Mutating a minibinder against an Actinomycetes iron chaperone

The binder covers a patch of strands and loops on an iron chaperone from Actinomycetes. This surface mixes positively charged arginine and lysine with tyrosines, glutamines and a few nonpolar side chains. The binder is a helical protein of 70 residues that faces the patch with helices 1 and 4.

Target sequence: MDVDEYMAGVPAERRAVLEEVRTLCQRELTGFTEVIAYRMPSYLREGVAEVAFASQRQYISLYFLRRDVLDAHNLTGLDVGKGCIRYRRPEAIDLGLIRALLAATAASTGPVC

Starting binder: PPITDEEIEDLFEKLEAAWDRDDEEGMRSVFLAVGATPEEIDELFAAGEHRSFQAMAELFYRSVDRRNNQ

A model of the two together, with the target as the first chain:
């Protein structure tokens, strides 16, 4: 499976926004490798996954695994785990926020969780 | 017996929830359910790699693949 094949399997109501997320990942994460890892589109730098996204059964997960990235942004009202933001409604995804988190990932030298 | 794609997704969700809470017992329970051996789980925790998304996700999906290919 590759990322194009993954995207084709995404439910229709999630596909448009996840294509936008993918485009932002490709644009902001210069020098990263896009692969399927852990059954999801993942973005690796020097063999370490730092960003990923997944269409899960009950929500979309957007992963930002550099620890300083999520800590440095106002995420009030969002469902935030240790390294991800979970969205039950695709329309709740704020692409401006996602772009800011991706730019912060690209600039980060902090530890990866 | 093989694990279905739906069960894999549910178990990974449980693994992540346990990880968010630093719930080592909860993580261990999920790893056992997908077929990780106690030795593999002990090794992950002894190395501190359970705090790494990459290491914990690797053990999870490696165990799923091993179980489903038996």
């Amino acid at each position: 499976m590759d990322v194009d094949e993954y995207m084709a399997g995404v439910p229709a109501e999630r596909r448009a926004v996840l294509e936008e997320v993918r485009t932002l990942c490709q644009r902001e994460l210069t020098g990263f490798t896009e692969v399927i890892a852990y059954r999801m589109p993942s973005y690796l730098r020097e063999g370490v996954a730092e960003v990923a996204f997944a269409s899960q059964r009950q929500y979309i997960s957007l992963y930002f695994l550099r620890r300083d990235v999520l800590d440095a942004h106002n995420l009030t009202g969002l469902d935030v785990g240790k390294g991800c933001i979970r969205y039950r409604r695709p329309e709740a995804i704020d692409l401006g926020l996602i772009r800011a988190l991706l730019a912060a990932t690209a600039a980060s030298t902090g530890p990866v969780c | 017996p093989p694990i279905t794609d739906e069960e894999i997704e549910d178990l990974f969700e449980k693994l992540e929830a346990a990880w968010d809470r630093d719930d080592e017992e909860g993580m261990r329970s999920v790893f056992l359910a997908v077929g990780a051996t106690p030795e593999e789980i002990d090794e992950l925790f002894a190395a501190g790699e359970h705090r790494s998304f990459q290491a914990m996700a690797e053990l999870f999906y490696r165990s799923v693949d091993r179980r489903n290919n038996q």

All structures and binding changes here are computed, not measured. Each mutant is made from, and compared with, the parent sequence, meaning the best design so far. Mutations are always in the binder.

1. Glu6Val changes a helix 1 residue that rests against the target's Arg57 and hydrogen bonds to it through its own backbone. Predicted change in binding: essentially none. Valine still rests against Arg57, though the hydrogen bond is gone, which suggests that this position does not need a negative charge. Glu6 stays.

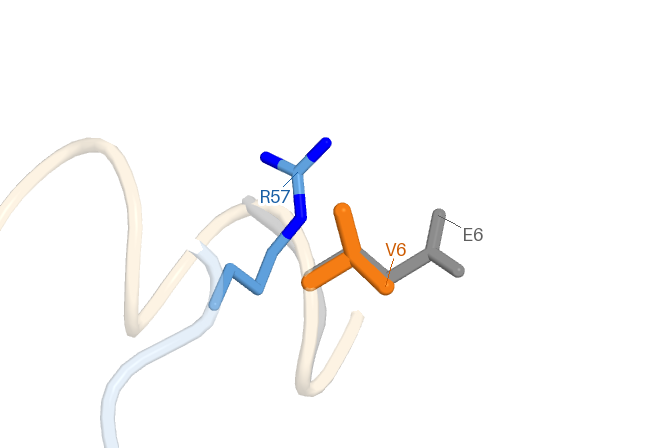
Glu6Val beside the target's Arg57, with the old side chain gray, the new one orange and target residues blue. The close-ups each come from a single predicted structure, whose polar contacts are dashed; the text follows the consensus of the predictions, so the two can differ.

2. Glu58Ala shortens a helix 4 side chain that only grazes the target's Tyr38. The mutation has no appreciable effect on predicted binding. Alanine is just as peripheral, so the glutamate probably contributes little here. The parent sequence is unchanged.

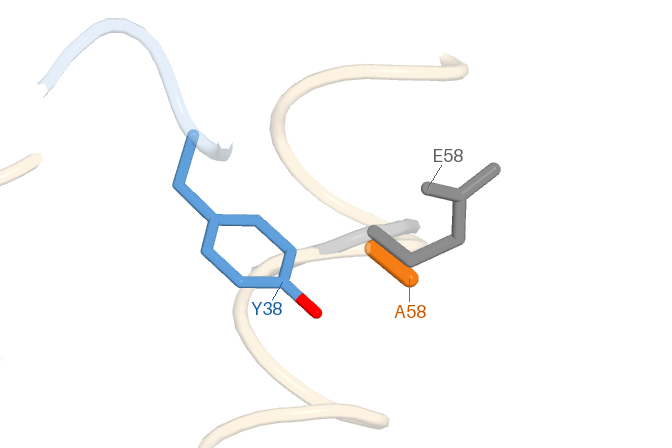
Glu58Ala and the target's Tyr38.

3. Asp10Asn, Phe12Val, Glu13Lys and Glu16Val alter helix 1 together. On the target, Asp10 forms a salt bridge with Arg57, Phe12 brushes Met40, Gln56 and Tyr63, Glu13 leans on Tyr59, and Glu16 lies against Tyr63 and hydrogen bonds to it. The predicted interface is far worse than the parent's. Lys13 still meets Tyr59, but Asn10 and Val16 make only faint contact and Val12 has no lasting partner. The binder's Asp5 also loses its salt bridge to the target's Arg39. Stripping negative charge opposite an arginine-rich surface is a plausible cause, though no single mutation can be blamed.

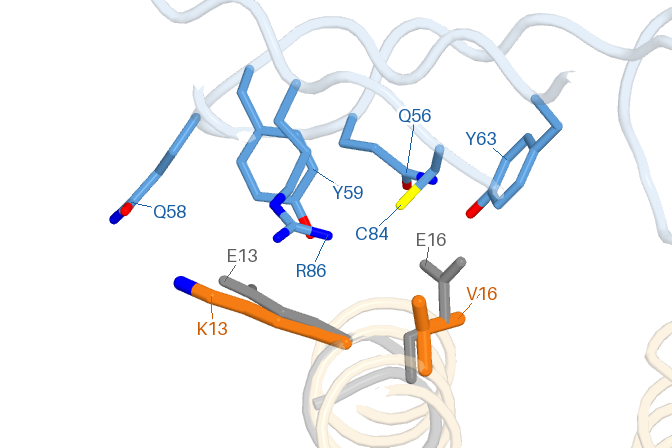
Glu16Val and Glu13Lys with the target's Gln56, Gln58, Tyr59, Tyr63, Cys84 and Arg86.

4. Asp10Glu, Trp19Tyr, Phe53Tyr and Glu58Ser span both helices. Asp10 pairs with the target's Arg57, and Glu58 skims its Tyr38. Trp19 lies against the target's Lys82 and Cys113, with a backbone hydrogen bond to Lys82. Phe53 sits among the target's Tyr38, Tyr63 and Leu65 and bonds backbone to backbone with Cys113. Under these mutations, the interface is expected to become weaker. Glu10 keeps the salt bridge and Ser58 stays marginal, but both new tyrosines lose the backbone hydrogen bonds, and Tyr19 no longer reaches Cys113. The aromatic swaps are the likelier culprits, although neither is isolated.

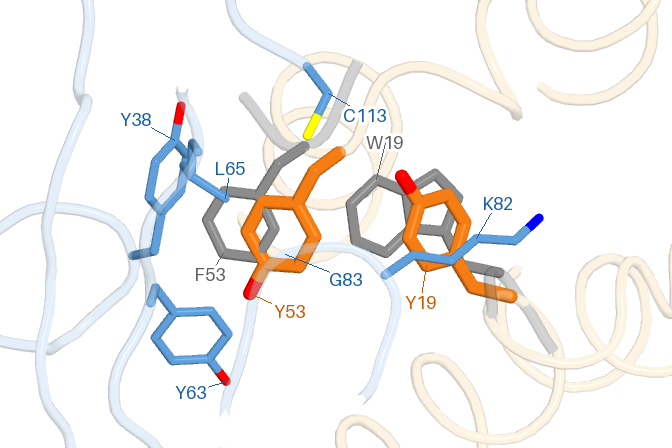
Phe53Tyr and Trp19Tyr with the target's Tyr38, Tyr63, Leu65, Lys82, Gly83 and Cys113.

5. Asp20Glu lengthens an acidic side chain at the end of helix 1. On the target, the aspartate touches Gly81, hydrogen bonds to the Lys82 backbone and forms a salt bridge with Arg86. This mutant is predicted to be a better binder than the parent. Glutamate keeps those interactions and also settles against Lys82. Elsewhere, the binder's Glu9 engages the target's Gln56 and Arg57, and its Gln54 bonds to the backbone of the target's Gly47. The extra methylene may let the helix seat better while still reaching Arg86. Asp20Glu joins the parent sequence.

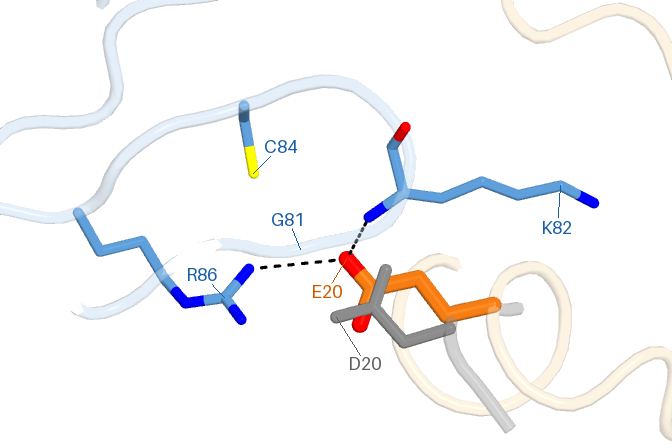
Asp20Glu with the target's Gly81, Lys82, Cys84 and Arg86.

6. Glu9Ser, Glu20Asn, Phe53Met and Glu58Gln come as a set. Glu9 lies along the target's Gln56 and Arg57, holding the arginine by a salt bridge and a hydrogen bond to its backbone. Glu20 bridges to the target's Arg86, Phe53 contacts its Tyr63 and Leu65, and Glu58 rests on its Tyr38. Together, the mutations yield a far looser predicted binder. Both salt bridges vanish, although Asn20 keeps the bond to the target's Lys82 backbone. Met53 retains only Tyr63, and Gln58 hardly reaches Tyr38. Losing charge pairs at both ends of helix 1 probably matters, but the effects cannot be separated.

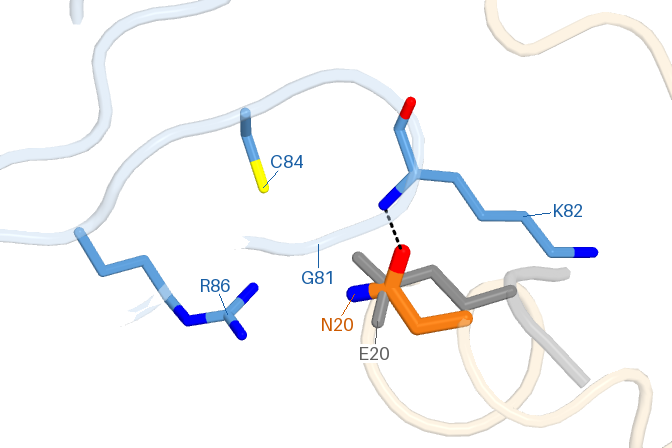
Glu20Asn with the target's Gly81, Lys82, Cys84 and Arg86.

7. Trp19Arg replaces the helix 1 indole that lies against the target's Lys82 and Cys113, at a position whose backbone bonds to Lys82. Predicted change in binding: a decrease. Arginine makes only glancing contact with either residue, and the hydrogen bonds from binder positions 19 and 20 to Lys82 both disappear. In this parent, the flexible, charged side chain seems to hold the lysine's loop less well than the flat ring. Trp19 stays.

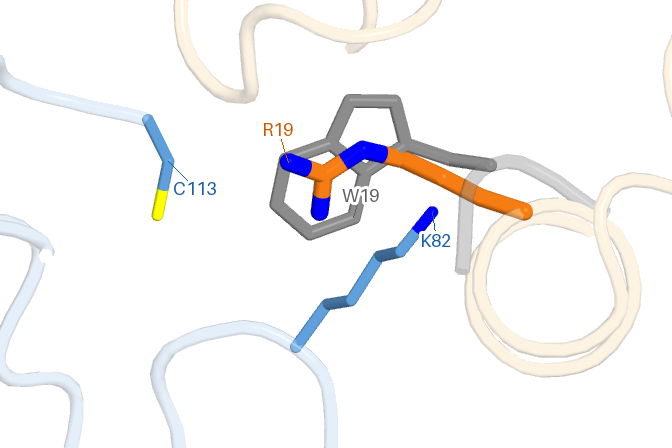
Trp19Arg with the target's Lys82 and Cys113.

8. Glu13Gln removes the charge from a residue in the middle of helix 1 that touches and hydrogen bonds to the target's Tyr59. The mutation improves predicted binding. Glutamine hydrogen bonds to the target's Gln56 and Gln58 as well as Tyr59. Its amide both donates and accepts hydrogen bonds, whereas a carboxylate only accepts, which probably suits this neutral polar cluster. Glu13Gln is carried forward.

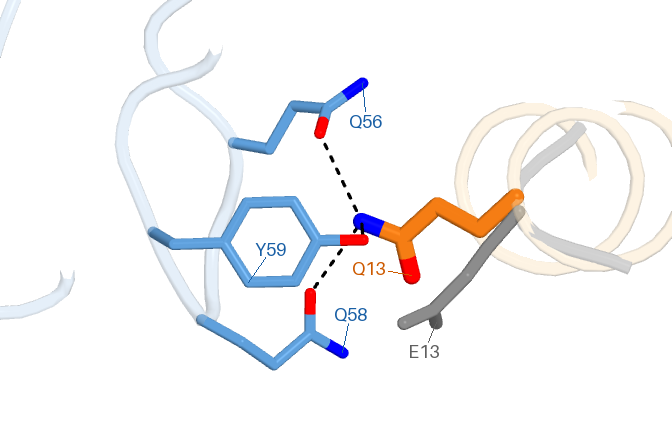
Glu13Gln with the target's Gln56, Gln58 and Tyr59.

9. Glu9Asp shortens the helix 1 side chain that lies along the target's Gln56 and grips Arg57 by both its charge and its backbone. The modelled interface is far worse than the parent's. Aspartate scarcely reaches Arg57. The binder's Glu6, Ile8 and Gln13 also lose interactions with the target's Arg57, Arg39 and Gln56, respectively, despite a new salt bridge from binder Asp65 to Arg39. Since the charge is unchanged, reach appears to be what counts. Glu9 stays.

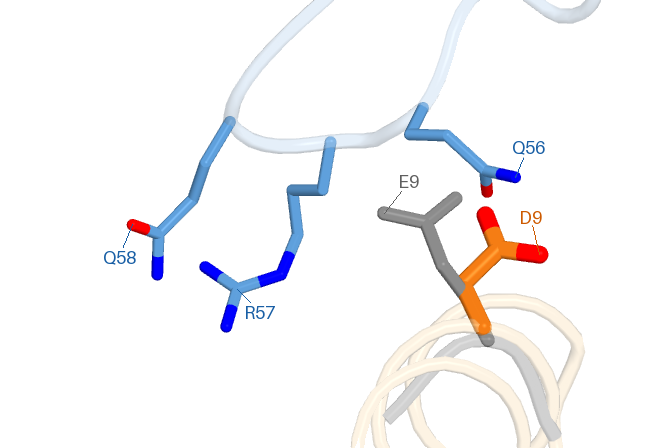
Glu9Asp with the target's Gln56, Arg57 and Gln58.

10. Tyr61Phe removes a hydroxyl from helix 4. The tyrosine lies against the target's Tyr38 and Arg39 and hydrogen bonds to the Tyr38 backbone. Under this mutation, the interface is expected to become neither stronger nor weaker. Phenylalanine gives up the hydrogen bond but keeps both packing partners, so the ring seems to be the useful part. The parent sequence keeps tyrosine.

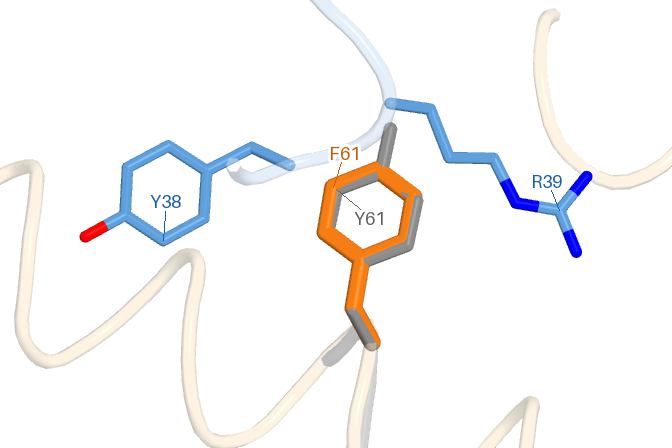
Tyr61Phe with the target's Tyr38 and Arg39.

11. Trp19Arg returns, now in a parent carrying Gln13, where the tryptophan still contacts the target's Lys82 and Cys113. The mutant is predicted to bind about as well as the parent. This time arginine stays against Lys82 and keeps its backbone hydrogen bond. Contact with Cys113 is lost, as are the links from binder Glu16 to target Arg86 and from binder Glu20 to the Lys82 backbone. Retaining contact with Lys82 may explain the difference from mutant 7, so the cost of arginine seems to depend on context. Trp19 stays.

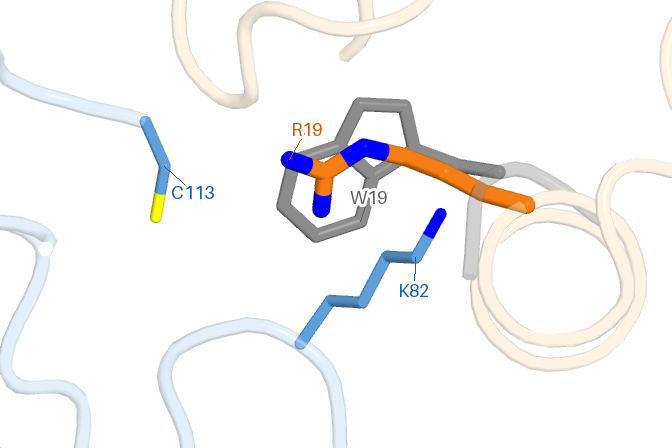
Trp19Arg in the Gln13 background, with the target's Lys82 and Cys113.

12. Glu58Phe puts an aromatic ring on helix 4, where the glutamate rests against the target's Tyr38. The mutation yields a looser predicted binder. The ring only brushes Tyr38. The binder's Gln54 trades its bond to the target's Gly47 for bonds to Tyr38 and Cys113, while binder Phe53 loses its backbone bond to Cys113 and binder Gln13 its bond to the target's Tyr59. The ring may disturb its neighbors without gaining useful contact.

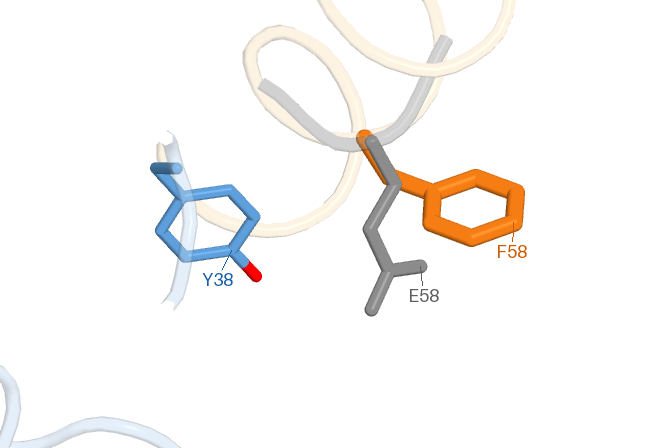
Glu58Phe and the target's Tyr38.

13. Glu58Leu swaps the same glutamate, next to the target's Tyr38, for a branched nonpolar side chain. Predicted change in binding: a decrease. Leucine makes little contact with Tyr38, and the binder's Gln54 again gains a hydrogen bond to that tyrosine. These small shifts do not clearly explain the loss. Glu58 stays.

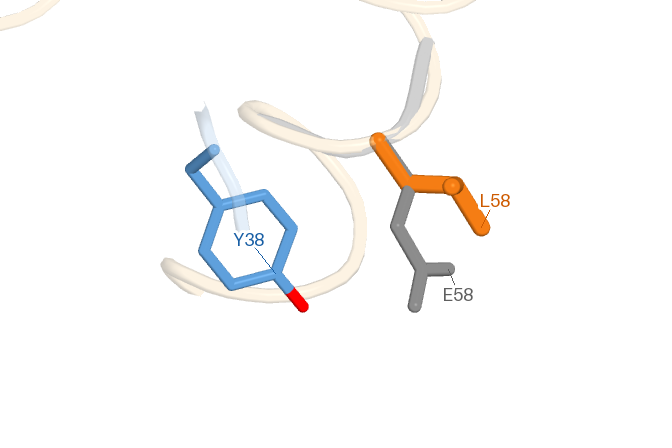
Glu58Leu and the target's Tyr38.

14. Phe12Leu changes a helix 1 residue that lightly touches the target's Met40 and Tyr63. The mutation greatly weakens predicted binding. Leucine makes no lasting contact with the target. The binder's Gln13 loses its bonds to the target's Gln58 and Tyr59, and its Glu16 loses the salt bridge to Arg86. The ring probably helps position helix 1, which would also fit the poor showing of mutant 3, with valine here. Phe12 stays.

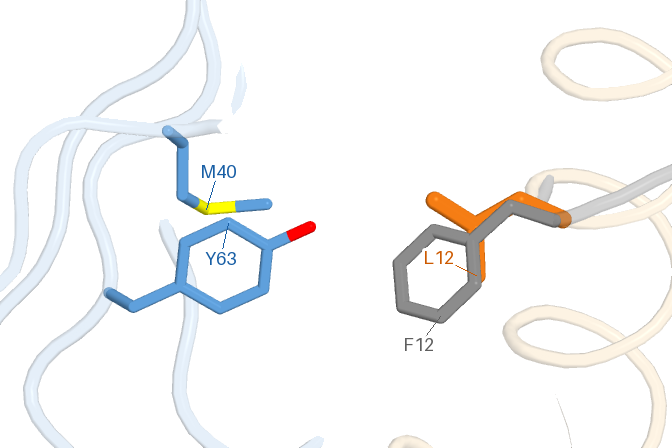
Phe12Leu with the target's Met40 and Tyr63.

15. Glu43Arg, Gln54Asn, Ala57Ser and Tyr61Phe come together. Glu43, on helix 3, has no regular target partner. On helix 4, Gln54 bonds to the backbone of the target's Gly47 and Ala49, Ala57 touches its Tyr38, and Tyr61 meets its Tyr38 and Arg39. The predicted interface is better than the parent's. Asn54 drops Gly47, keeps the Ala49 bond, nestles against Ala49 and Tyr38, and hydrogen bonds to Tyr38 through both side chain and backbone. Ser57 and Phe61 preserve the packing, Arg43 remains off the interface, and binder Asp65 gains a salt bridge to Arg39. The shorter amide at 54 is a plausible contributor, but it is not tested alone. All four mutations enter the parent sequence.

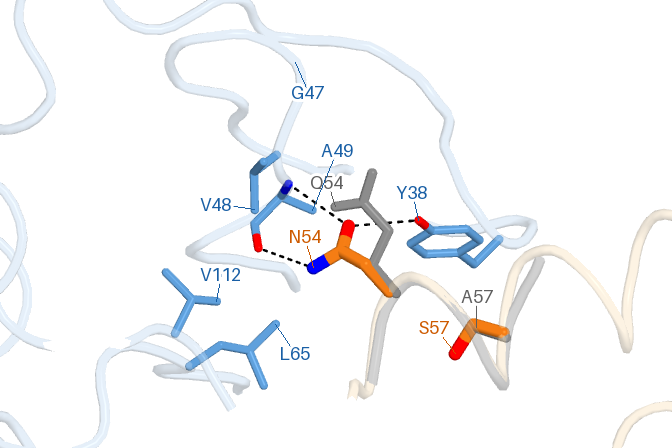
Gln54Asn and Ala57Ser with the target's Tyr38, Gly47, Val48, Ala49, Leu65 and Val112.

16. Phe53Lys replaces the helix 4 ring that contacts the target's Tyr63 and Leu65, at a position bonded backbone to backbone with Cys113. Under this mutation, the interface is expected to become weaker. Lysine keeps Leu65 and the backbone bond but loses Tyr63. The binder's Asn54 also stops packing against the target's Tyr38, and the salt bridge from binder Glu16 to target Arg86 breaks. A slender, charged chain probably fills this nonpolar site poorly. Phe53 stays.

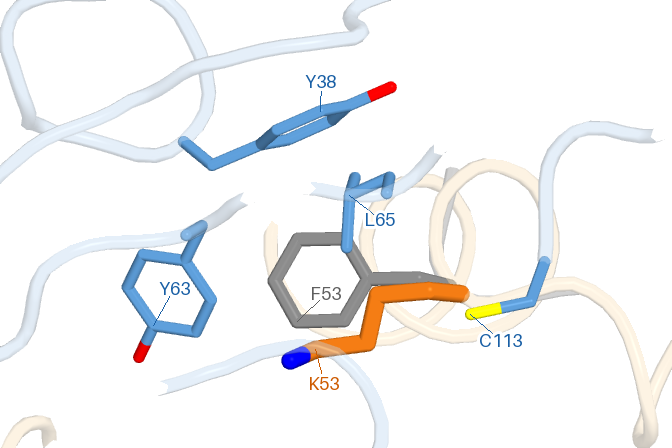
Phe53Lys with the target's Tyr38, Tyr63, Leu65 and Cys113.

17. Glu58Met introduces an unbranched nonpolar side chain where the glutamate now only skims the target's Tyr38. The mutant is predicted to be about as good a binder as the parent. Methionine's contact is equally slight. It may be easier to accommodate than leucine or phenylalanine, though those were tested in a different parent. Glu58 stays.

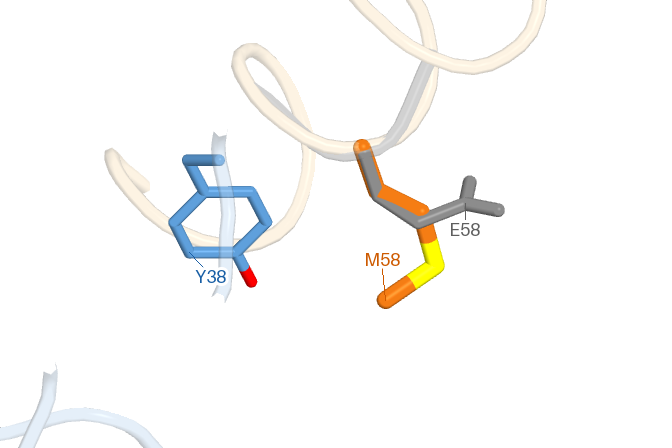
Glu58Met and the target's Tyr38.

The best design overall is mutant 15, which carries Glu13Gln, Asp20Glu, Glu43Arg, Gln54Asn, Ala57Ser and Tyr61Phe. It is predicted to bind far better than the starting binder, and its interface is modelled with confidence.

Final binder: PPITDEEIEDLFQKLEAAWERDDEEGMRSVFLAVGATPEEIDRLFAAGEHRSFNAMSELFFRSVDRRNNQ

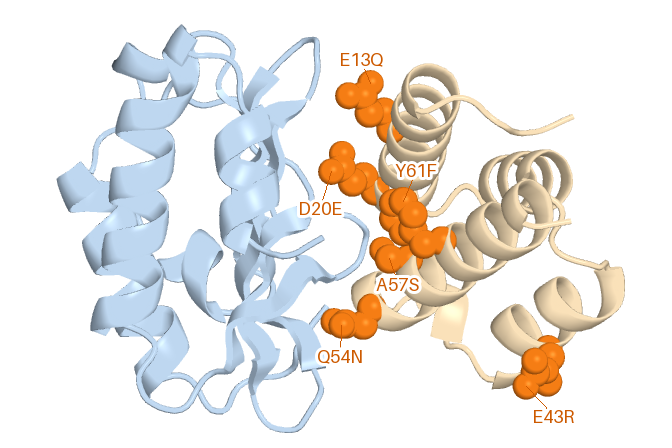
The whole final complex, with the target pale blue, the binder pale orange and side chains that differ from the start as orange spheres.

Against this target, the predictions favor acidic side chains long enough to reach its arginines. Glutamate is preferred to aspartate at binder position 9, facing Arg57, and at 20, facing Arg86. The binder's Asp5, Asp10, Glu16, Asp22 and Asp65 add salt bridges to the target's Arg39, Arg57, Arg86 and Lys82. Position 13 does better with a neutral amide, facing the target's Gln56, Gln58 and Tyr59.

The predictions also favor keeping the binder's aromatic rings: Phe12 despite its light contact, Phe53 against the target's Tyr63 and Leu65, and, less firmly, Trp19 against its Lys82. Tyrosine or phenylalanine serves at 61, and Asn54 and Ser57 fit beside the target's Tyr38 as part of a favorable set. The changes to avoid are shortening Glu9, shrinking Phe12, putting lysine at 53, placing leucine or phenylalanine at 58, and removing several helix 1 acids at once.